# Tuning a minibinder against ubiquitin-conjugating enzyme E2 J1

The target is the UBC core domain of mouse ubiquitin-conjugating enzyme E2 J1.

Target sequence: PAVKRLMKEAAELKDPTDHYHAQPLEDNLFEWHFTVRGPPDSDFDGGVYHGRIVLPPEYPMKPPSIILLTANGRFEVGKKICLSISGHHPETWQPSWSIRTALLAIIGFMPTKGEGAIGSLDYTPEERRALAKKSQDFCCEGCGSAMKDVLLPLKSGSG

Starting binder: QLSKEEVAARIEEYIDYLEENGEELAARYGKQAVNTLLAYLRRARNAIGGDEAEQEYWMNRMRFYHEELREMVEEAKAAQQ

Predicted complex (target, then binder):
Amino acid sequence: PAVKRLMKEAAELKDPTDHYHAQPLEDNLFEWHFTVRGPPDSDFDGGVYHGRIVLPPEYPMKPPSIILLTANGRFEVGKKICLSISGHHPETWQPSWSIRTALLAIIGFMPTKGEGAIGSLDYTPEERRALAKKSQDFCCEGCGSAMKDVLLPLKSGSG
Amino acid sequence: QLSKEEVAARIEEYIDYLEENGEELAARYGKQAVNTLLAYLRRARNAIGGDEAEQEYWMNRMRFYHEELREMVEEAKAAQQ
């Protein structure tokens, strides 16, 4: 039951963490905007990336579609991402997975090799690190989020 | 399969319920999620009277969800008693 599931996930995800946040648009329970911090010890370290997760009416029986909006050097902006949990790979989707699972998968998939896959970009490490720094200034026209304001400060030194 | 008239009537019923009783559903799902659902249903209501392509999209969505929405309302009514 997509409606109940998405309302419940919205309540569970309403508060940002230091690594991710996602919420539906004010008037569309089936289109979410997300923000994720780039994984540490990668070319994306220090980056904050914004995108869309679009839910099919059959959710959670069918996977979400995932699209990055922030320039990142790994995924084409505005194109659906080919992940095992995305709409491009419905055969590997598990209905028990969630939007939280999708966010964690995006973070984990960023540093993997693209090597000519559709929608992948092979920017150099230097270009990716420059984009990571620039990503912090992004502001989404669609939902109004400014990347500087979305995620909680990282507390890595205090453990 | 629900007719256009039946879908429109169901949408009005659910909007009316959420406008009158949204606080009870907000206890389960949070106020923001309930407001998002209400706004979504209002878009569907407006679209059912609109152009053919937009109407078809929203009709398909509402036909897909109507049983779930009905169950949510009935469960909330039962909890009030």

All structures and binding outcomes here come from computation, not from measurement.

## The target's N-terminal helix and the loop beyond it

In round 1, predicted binding by Arg28→Val/Glu68→Asp resembles that of the parent sequence (the best design so far), which stays. Glu68, on binder helix 3, hydrogen-bonds to the backbone of target Ala2, Val3 and Lys4. An acid suits this spot because the first turn of a helix exposes NH groups. The shorter Asp keeps the Val3 and Lys4 bonds. On helix 1, Val28 only grazes target Ala11, where Arg had no lasting contact.

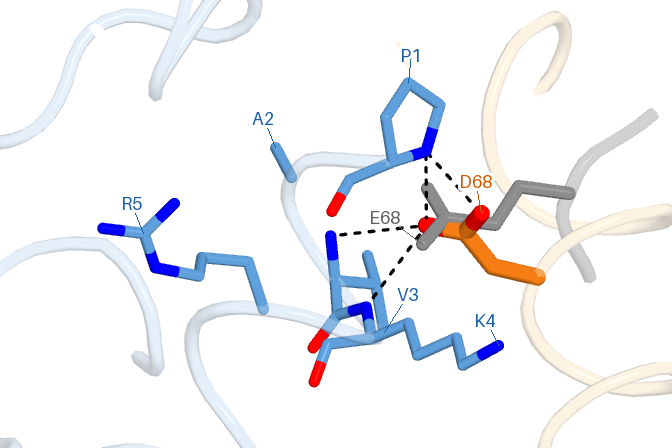
Glu68→Asp beside target Pro1 to Arg5, with the old side chain gray, the new one orange and target residues blue. Dashes in these pictures mark polar contacts in a single prediction; the discussion ignores those that don't recur across predictions.

Round 2 tries Ala33→Met/Glu68→Met, which seems, in the model, to bind far less strongly than the parent. Ala33, on helix 2, normally rests against target Met7. Met may be too large there, and at 68 it cannot replace the acid's hydrogen bonds. No reliable pose emerges, so both explanations are inferences.

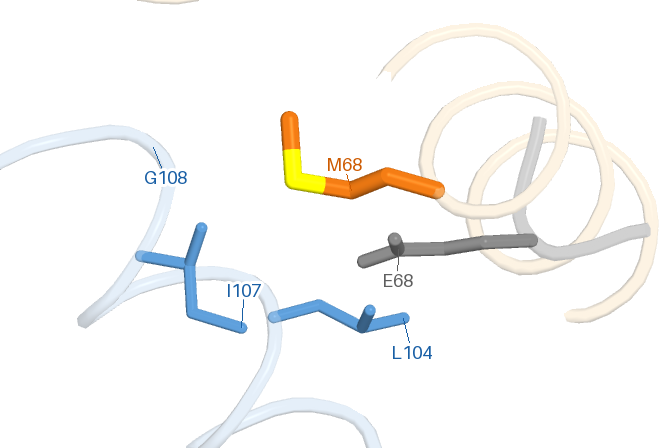
Glu68→Met, with the old binder overlaid on the new pose, near target Leu104, Ile107 and Gly108.

For Thr36→Ala/Phe64→Asp in round 3, predicted affinity is up, making this the new parent. On helix 2, Ala36 keeps Thr's contacts with target Pro24 and Leu29 and adds a backbone-to-backbone hydrogen bond with Glu26, perhaps because a smaller residue lets the loop approach. On helix 3, Asp64 gives up Phe's packing against target Pro57 and Glu58. Neither swap can claim the gain alone.

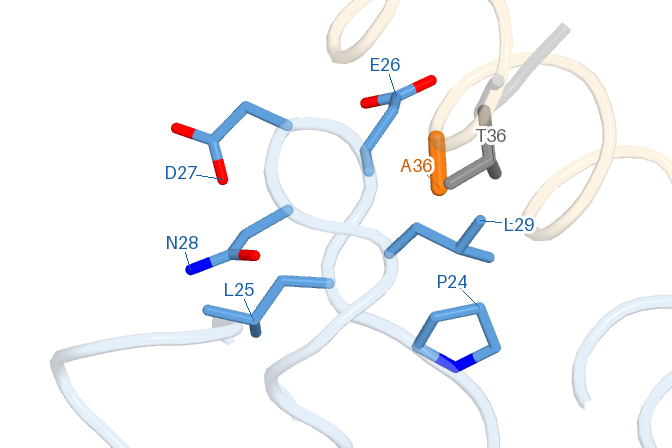
Thr36→Ala beside target Pro24 to Leu29.

In round 4, modelled binding by Ala33→Trp/Glu71→Gln trails the parent's by a wide margin. Trp33 adds target Ala10 and Leu29 to Ala's contacts with Met7 and Pro24, but binder Leu37 loses Met7. On helix 3, both position 71 and Glu75 lose their salt bridges to target Lys4. The large ring may make its contacts at its neighbours' expense, though the lost charge could also matter.

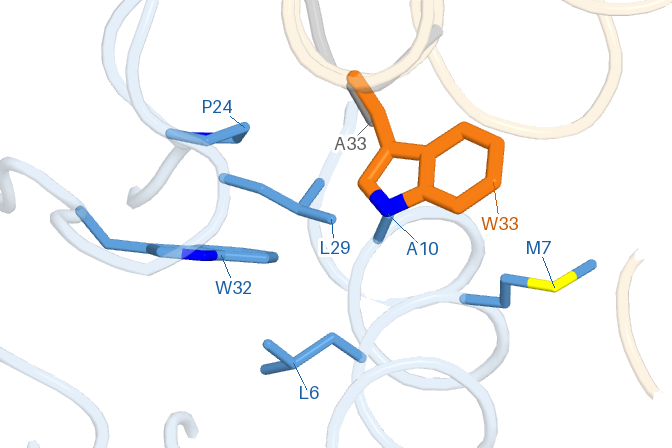
Ala33→Trp among target Leu6, Met7, Ala10, Pro24, Leu29 and Trp32.

## Along target Glu26 to Phe30

Round 5's Val34→Leu/Asn35→Asp, both on helix 2, is expected to bind about as strongly as the parent, which stays. Leu34 meets target Met7 more fully than Val did, while Asp35 loses Asn's hydrogen bond to target Glu26. The effects may cancel, or both may be small.

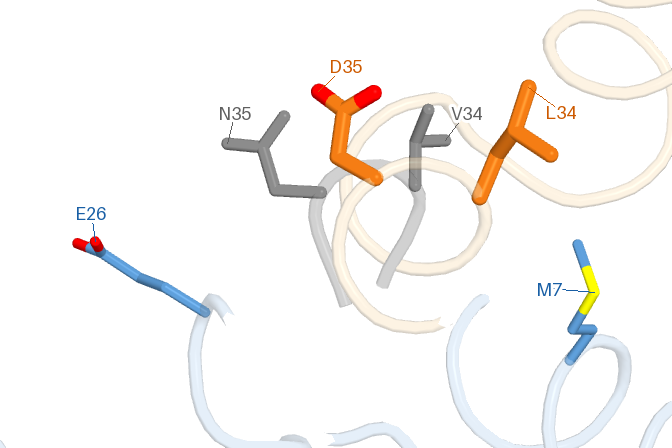
Val34→Leu/Asn35→Asp with target Met7 and Glu26.

With Asn35→Asp/Tyr40→Glu in round 6, computed affinity is flat, and neither swap is kept. Asp35 puts a negative charge near target Glu26, and Glu40, further along helix 2, only brushes the target Phe30 that Tyr lay against. Both look unfavourable, although a new hydrogen bond from binder Gln32 to the target Pro24 backbone may compensate.

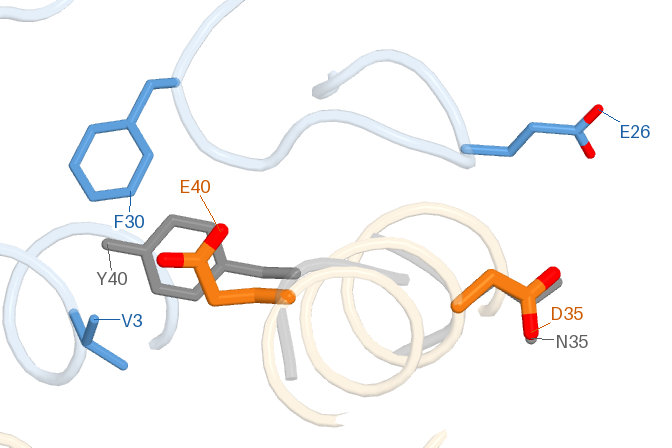
Asn35→Asp/Tyr40→Glu with target Val3, Glu26 and Phe30.

In round 7, predicted binding by Gly22→Phe/Ala44→Gly is close to the parent's, so nothing is carried forward. Neither position, on helices 1 and 2 respectively, holds a target contact before or after. Binder Glu75 loses its salt bridge to target Lys4 at no evident cost.

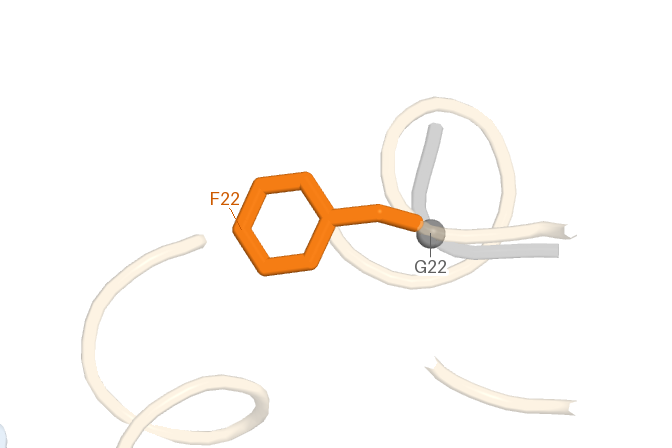
Gly22→Phe, with no target residue near enough to draw.

Round 8 makes one swap, Arg43→Lys, which appears in the model to bind slightly more strongly and joins the parent sequence. Arg43, on helix 2, hydrogen-bonds to the backbone of target Asp27, whereas Lys hardly reaches that residue. A positive charge remains near the acid, but the contacts don't explain the gain.

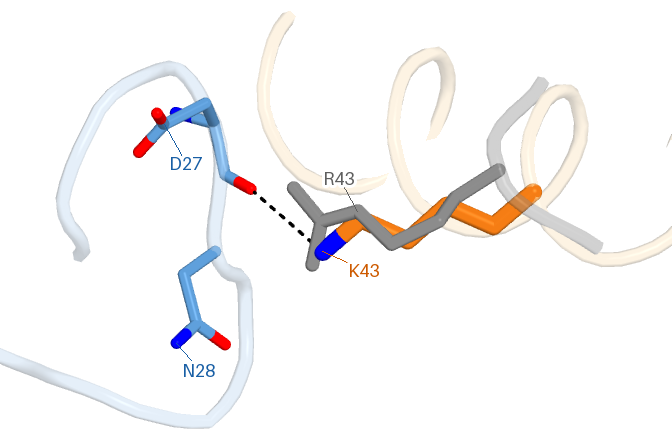
Arg43→Lys beside target Asp27 and Asn28.

For Ala36→Val/Ala76→Val in round 9, predicted affinity is down. Val36 touches more of the target loop, adding packing against Glu26 and Asn28, but loses the backbone hydrogen bond to Glu26. Val is β-branched like the original Thr, which also lacked that bond, so branching may hold the backbones apart. Position 76, on helix 3, stays clear of the target, though an indirect effect is possible.

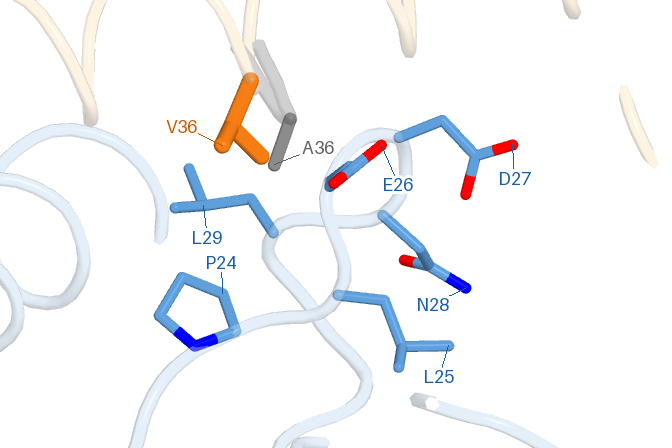
Ala36→Val beside target Pro24 to Leu29.

In round 10, computed binding by Tyr40→Glu alone resembles the parent's, and Tyr stays. The ring lies against target Val3 and Phe30, while Glu lies against Leu29 and Phe30. Together with round 6, this suggests that position 40 need not be aromatic.

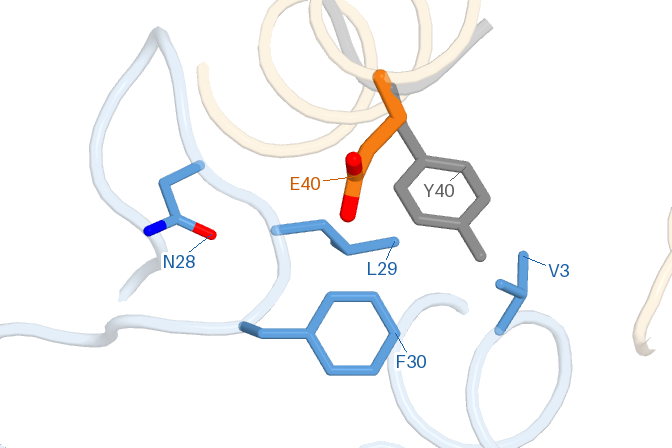
Tyr40→Glu with target Val3, Asn28, Leu29 and Phe30.

## Around target Val3, Lys4 and Met7

Round 11 isolates Glu68→Asp, which is predicted to bind less strongly than the parent. Asp keeps the contacts with target Pro1 and Lys4 and even adds a hydrogen bond to the Ala2 backbone. However, binder Ala27, Tyr29 and Tyr40 lose their contacts with target Lys14, Ala11 and Val3, respectively. Accommodating the shorter acid may disturb the fit elsewhere in this parent.

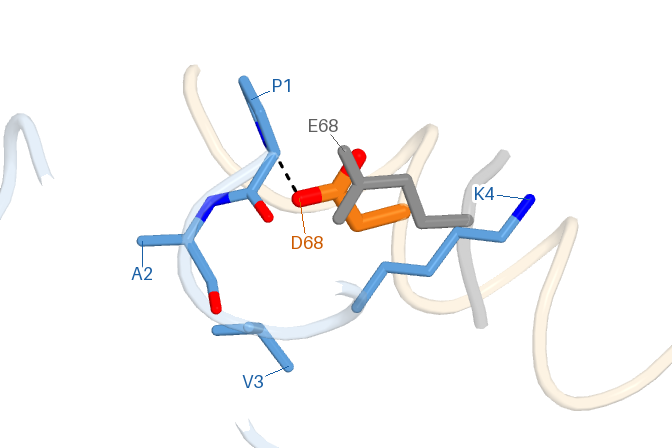
Glu68→Asp beside target Pro1 to Lys4.

With Ala33→Leu/Ala36→Asn in round 12, predicted affinity drops steeply. The parent's alanines fit against target Met7, Pro24 and Leu29, and enlarging both plausibly keeps helix 2 from seating. The variant has no trustworthy pose in which to check this.

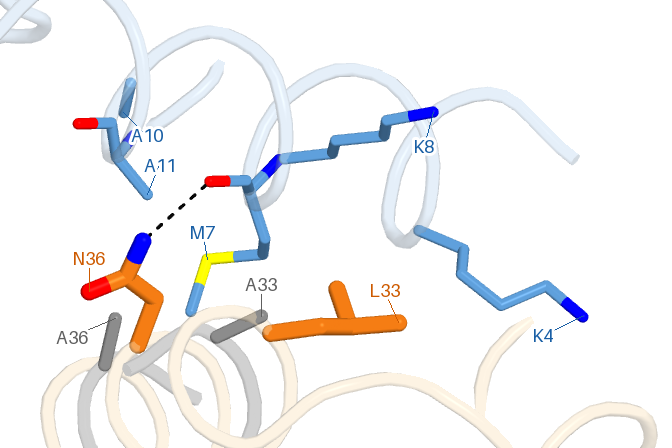
Ala33→Leu/Ala36→Asn, with the old binder overlaid on the new pose, near target Lys4, Met7, Lys8, Ala10 and Ala11.

In round 13, modelled binding by Gly30→Ala/Tyr40→Arg falls far behind the parent's. Gly30, in the loop before binder helix 2, only skims target Lys14, whereas Ala presses against Ala10 and Ala11. Arg40 keeps target Phe30 but trades Val3 for Asn28. The turn may need glycine's backbone freedom, or Arg may be unsuitable where Glu is tolerated; this pair cannot tell us which.

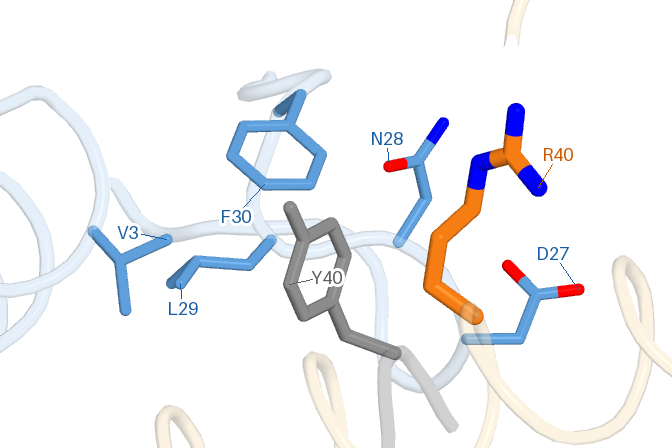
Tyr40→Arg with target Val3 and Asp27 to Phe30.

Round 14's Ala33→Ser/Leu37→Tyr seems, by prediction, to bind slightly more strongly, and it becomes the parent. Ser33 stays small, keeping target Met7 while releasing Pro24. One helical turn along, Leu37 touched only Met7, but Tyr spans target Val3, Met7, Leu29 and Phe30. A broad ring plausibly suits this hydrophobic patch between helix and loop, though Ser may share the credit.

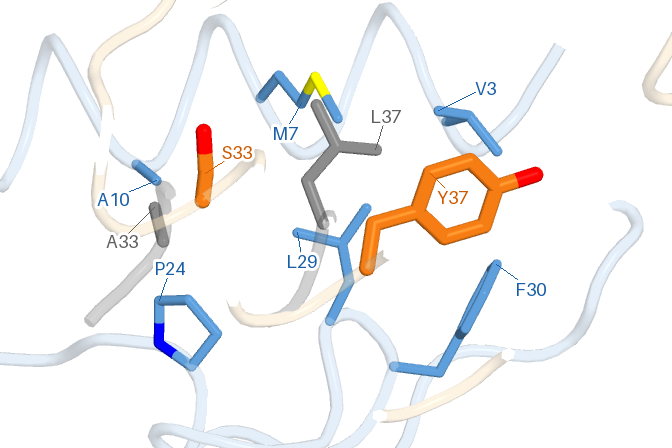
Ala33→Ser/Leu37→Tyr among target Val3, Met7, Ala10, Pro24, Leu29 and Phe30.

Round 15 tries Glu68→Asp on this new parent, and computed affinity is level, so Glu stays. Asp exchanges Glu's hydrogen bonds to the backbone of target Val3 and Lys4 for a salt bridge with Lys4, perhaps an even trade. Compared with round 11, this suggests that the cost of shortening the acid depends on the surrounding sequence.

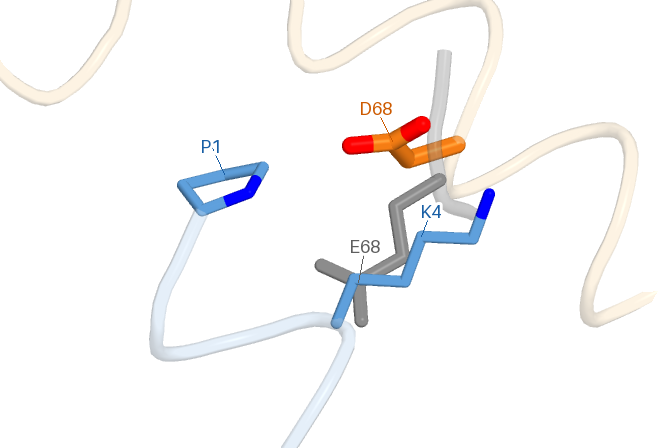
Glu68→Asp, with the old binder overlaid on the new pose, beside target Pro1 and Lys4.

In round 16, predicted binding by Ser33→Ala/Ala76→Val trails the parent's. Ala33 regains target Pro24, but the binder shifts, with Val34 losing target Met7 and Tyr37 losing target Leu29. Ser may be the better partner for Tyr37. Still, Val76, though without a target contact, is present both here and in round 9's decline, so it cannot be cleared.

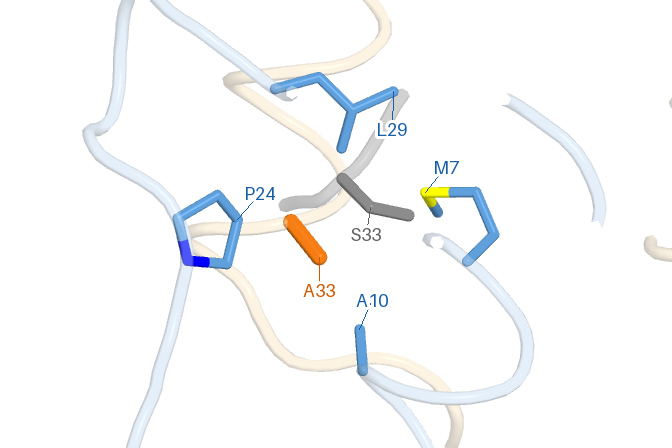
Ser33→Ala with target Met7, Ala10, Pro24 and Leu29.

Round 17's Ser33→Trp/Met72→Gln is expected to bind far less strongly than the parent, and its placement on the target is uncertain. Trp puts bulk where Ser fitted against target Met7, and crowding would agree with rounds 2, 4 and 12. Gln also replaces a hydrophobic helix 3 side chain that covered target Val3 and Lys4, which may add to the loss.

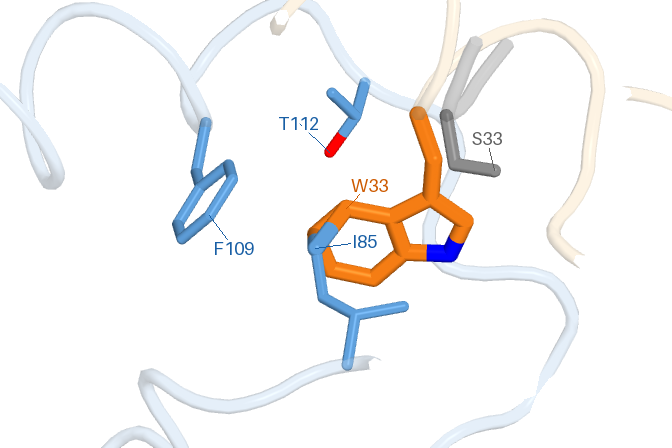
Ser33→Trp, with the old binder overlaid on the new pose, near target Ile85, Phe109 and Thr112.

## Target Asp27 and the neighbouring hydrophobic patch

For Ala39→Glu/Tyr65→Leu in round 18, predicted affinity rises, and both swaps enter the parent. Glu39, on helix 2, sits against target Asp27 as Ala did, despite the like charge. Leu65, on helix 3, retains only a trace of Tyr's contact with target Val3. These contacts don't account for the improvement.

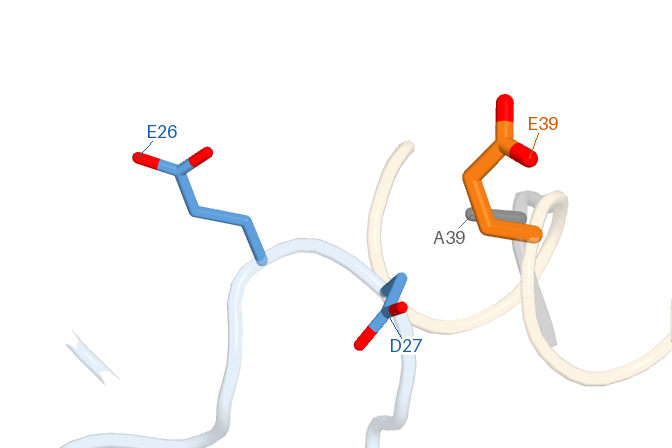
Ala39→Glu beside target Glu26 and Asp27.

In round 19, modelled binding by Val7→Met/Tyr37→Leu falls short of the parent's. Binder position 7, on helix 1, has no stable target contact either way. Leu37 keeps target Val3, Met7 and Leu29 but misses Phe30, and the backbone hydrogen bonds from binder Ala36 and Tyr40 to target Asn28 and Asp27 disappear. This fits a role for the ring in seating helix 2 against the loop, although the swap is not tested alone.

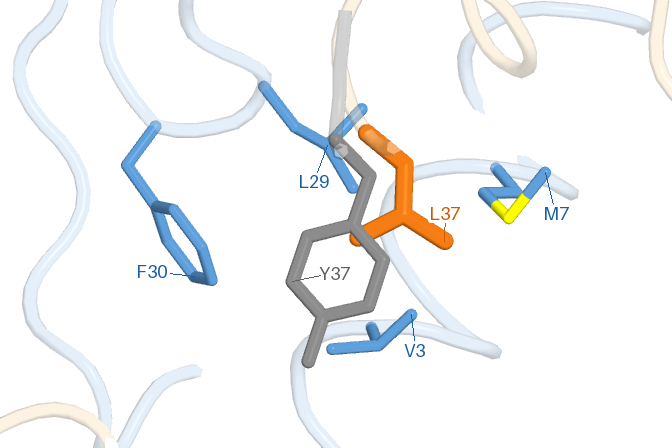
Tyr37→Leu with target Val3, Met7, Leu29 and Phe30.

## The interface as a whole

The best design comes from round 18 and is predicted to bind far better than the starting binder. It carries Ala33→Ser/Thr36→Ala/Leu37→Tyr/Ala39→Glu/Arg43→Lys/Phe64→Asp/Tyr65→Leu.

Final binder: QLSKEEVAARIEEYIDYLEENGEELAARYGKQSVNAYLEYLRKARNAIGGDEAEQEYWMNRMRDLHEELREMVEEAKAAQQ

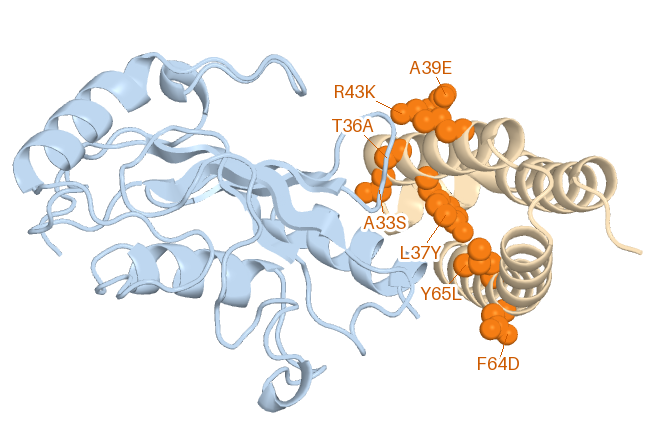
The final complex, with the target pale blue, the binder pale orange and side chains that differ from the start as orange spheres.

The predictions favor a binder whose helix 2 lies close against target Met7 and the Glu26 to Phe30 loop. That means small residues at binder positions 33 and 36, here Ser and Ala, with room for hydrogen bonds between the backbones. Tyr37 covers target Val3, Met7, Leu29 and Phe30, and Lys43 pairs with target Asp27. Position 40 accepts Tyr or Glu.

On helix 3, the favored design caps the target's N-terminal helix with Glu68, where Asp at best draws level. Met72 covers target Val3 and Lys4, and Glu75 pairs with Lys4, while Tyr29 from helix 1 lies across Lys4, Met7 and Lys8. Those roles rest mainly on modelled contacts. The aromatics at 64 and 65 appear dispensable.

Above all, the predictions argue against bulk at 33: every variant with Met, Leu or Trp there fares far worse, although each carries a second swap. With less certainty, they also discourage anything larger than Ala at 36, Val at 76, and the Gly30→Ala/Tyr40→Arg pair.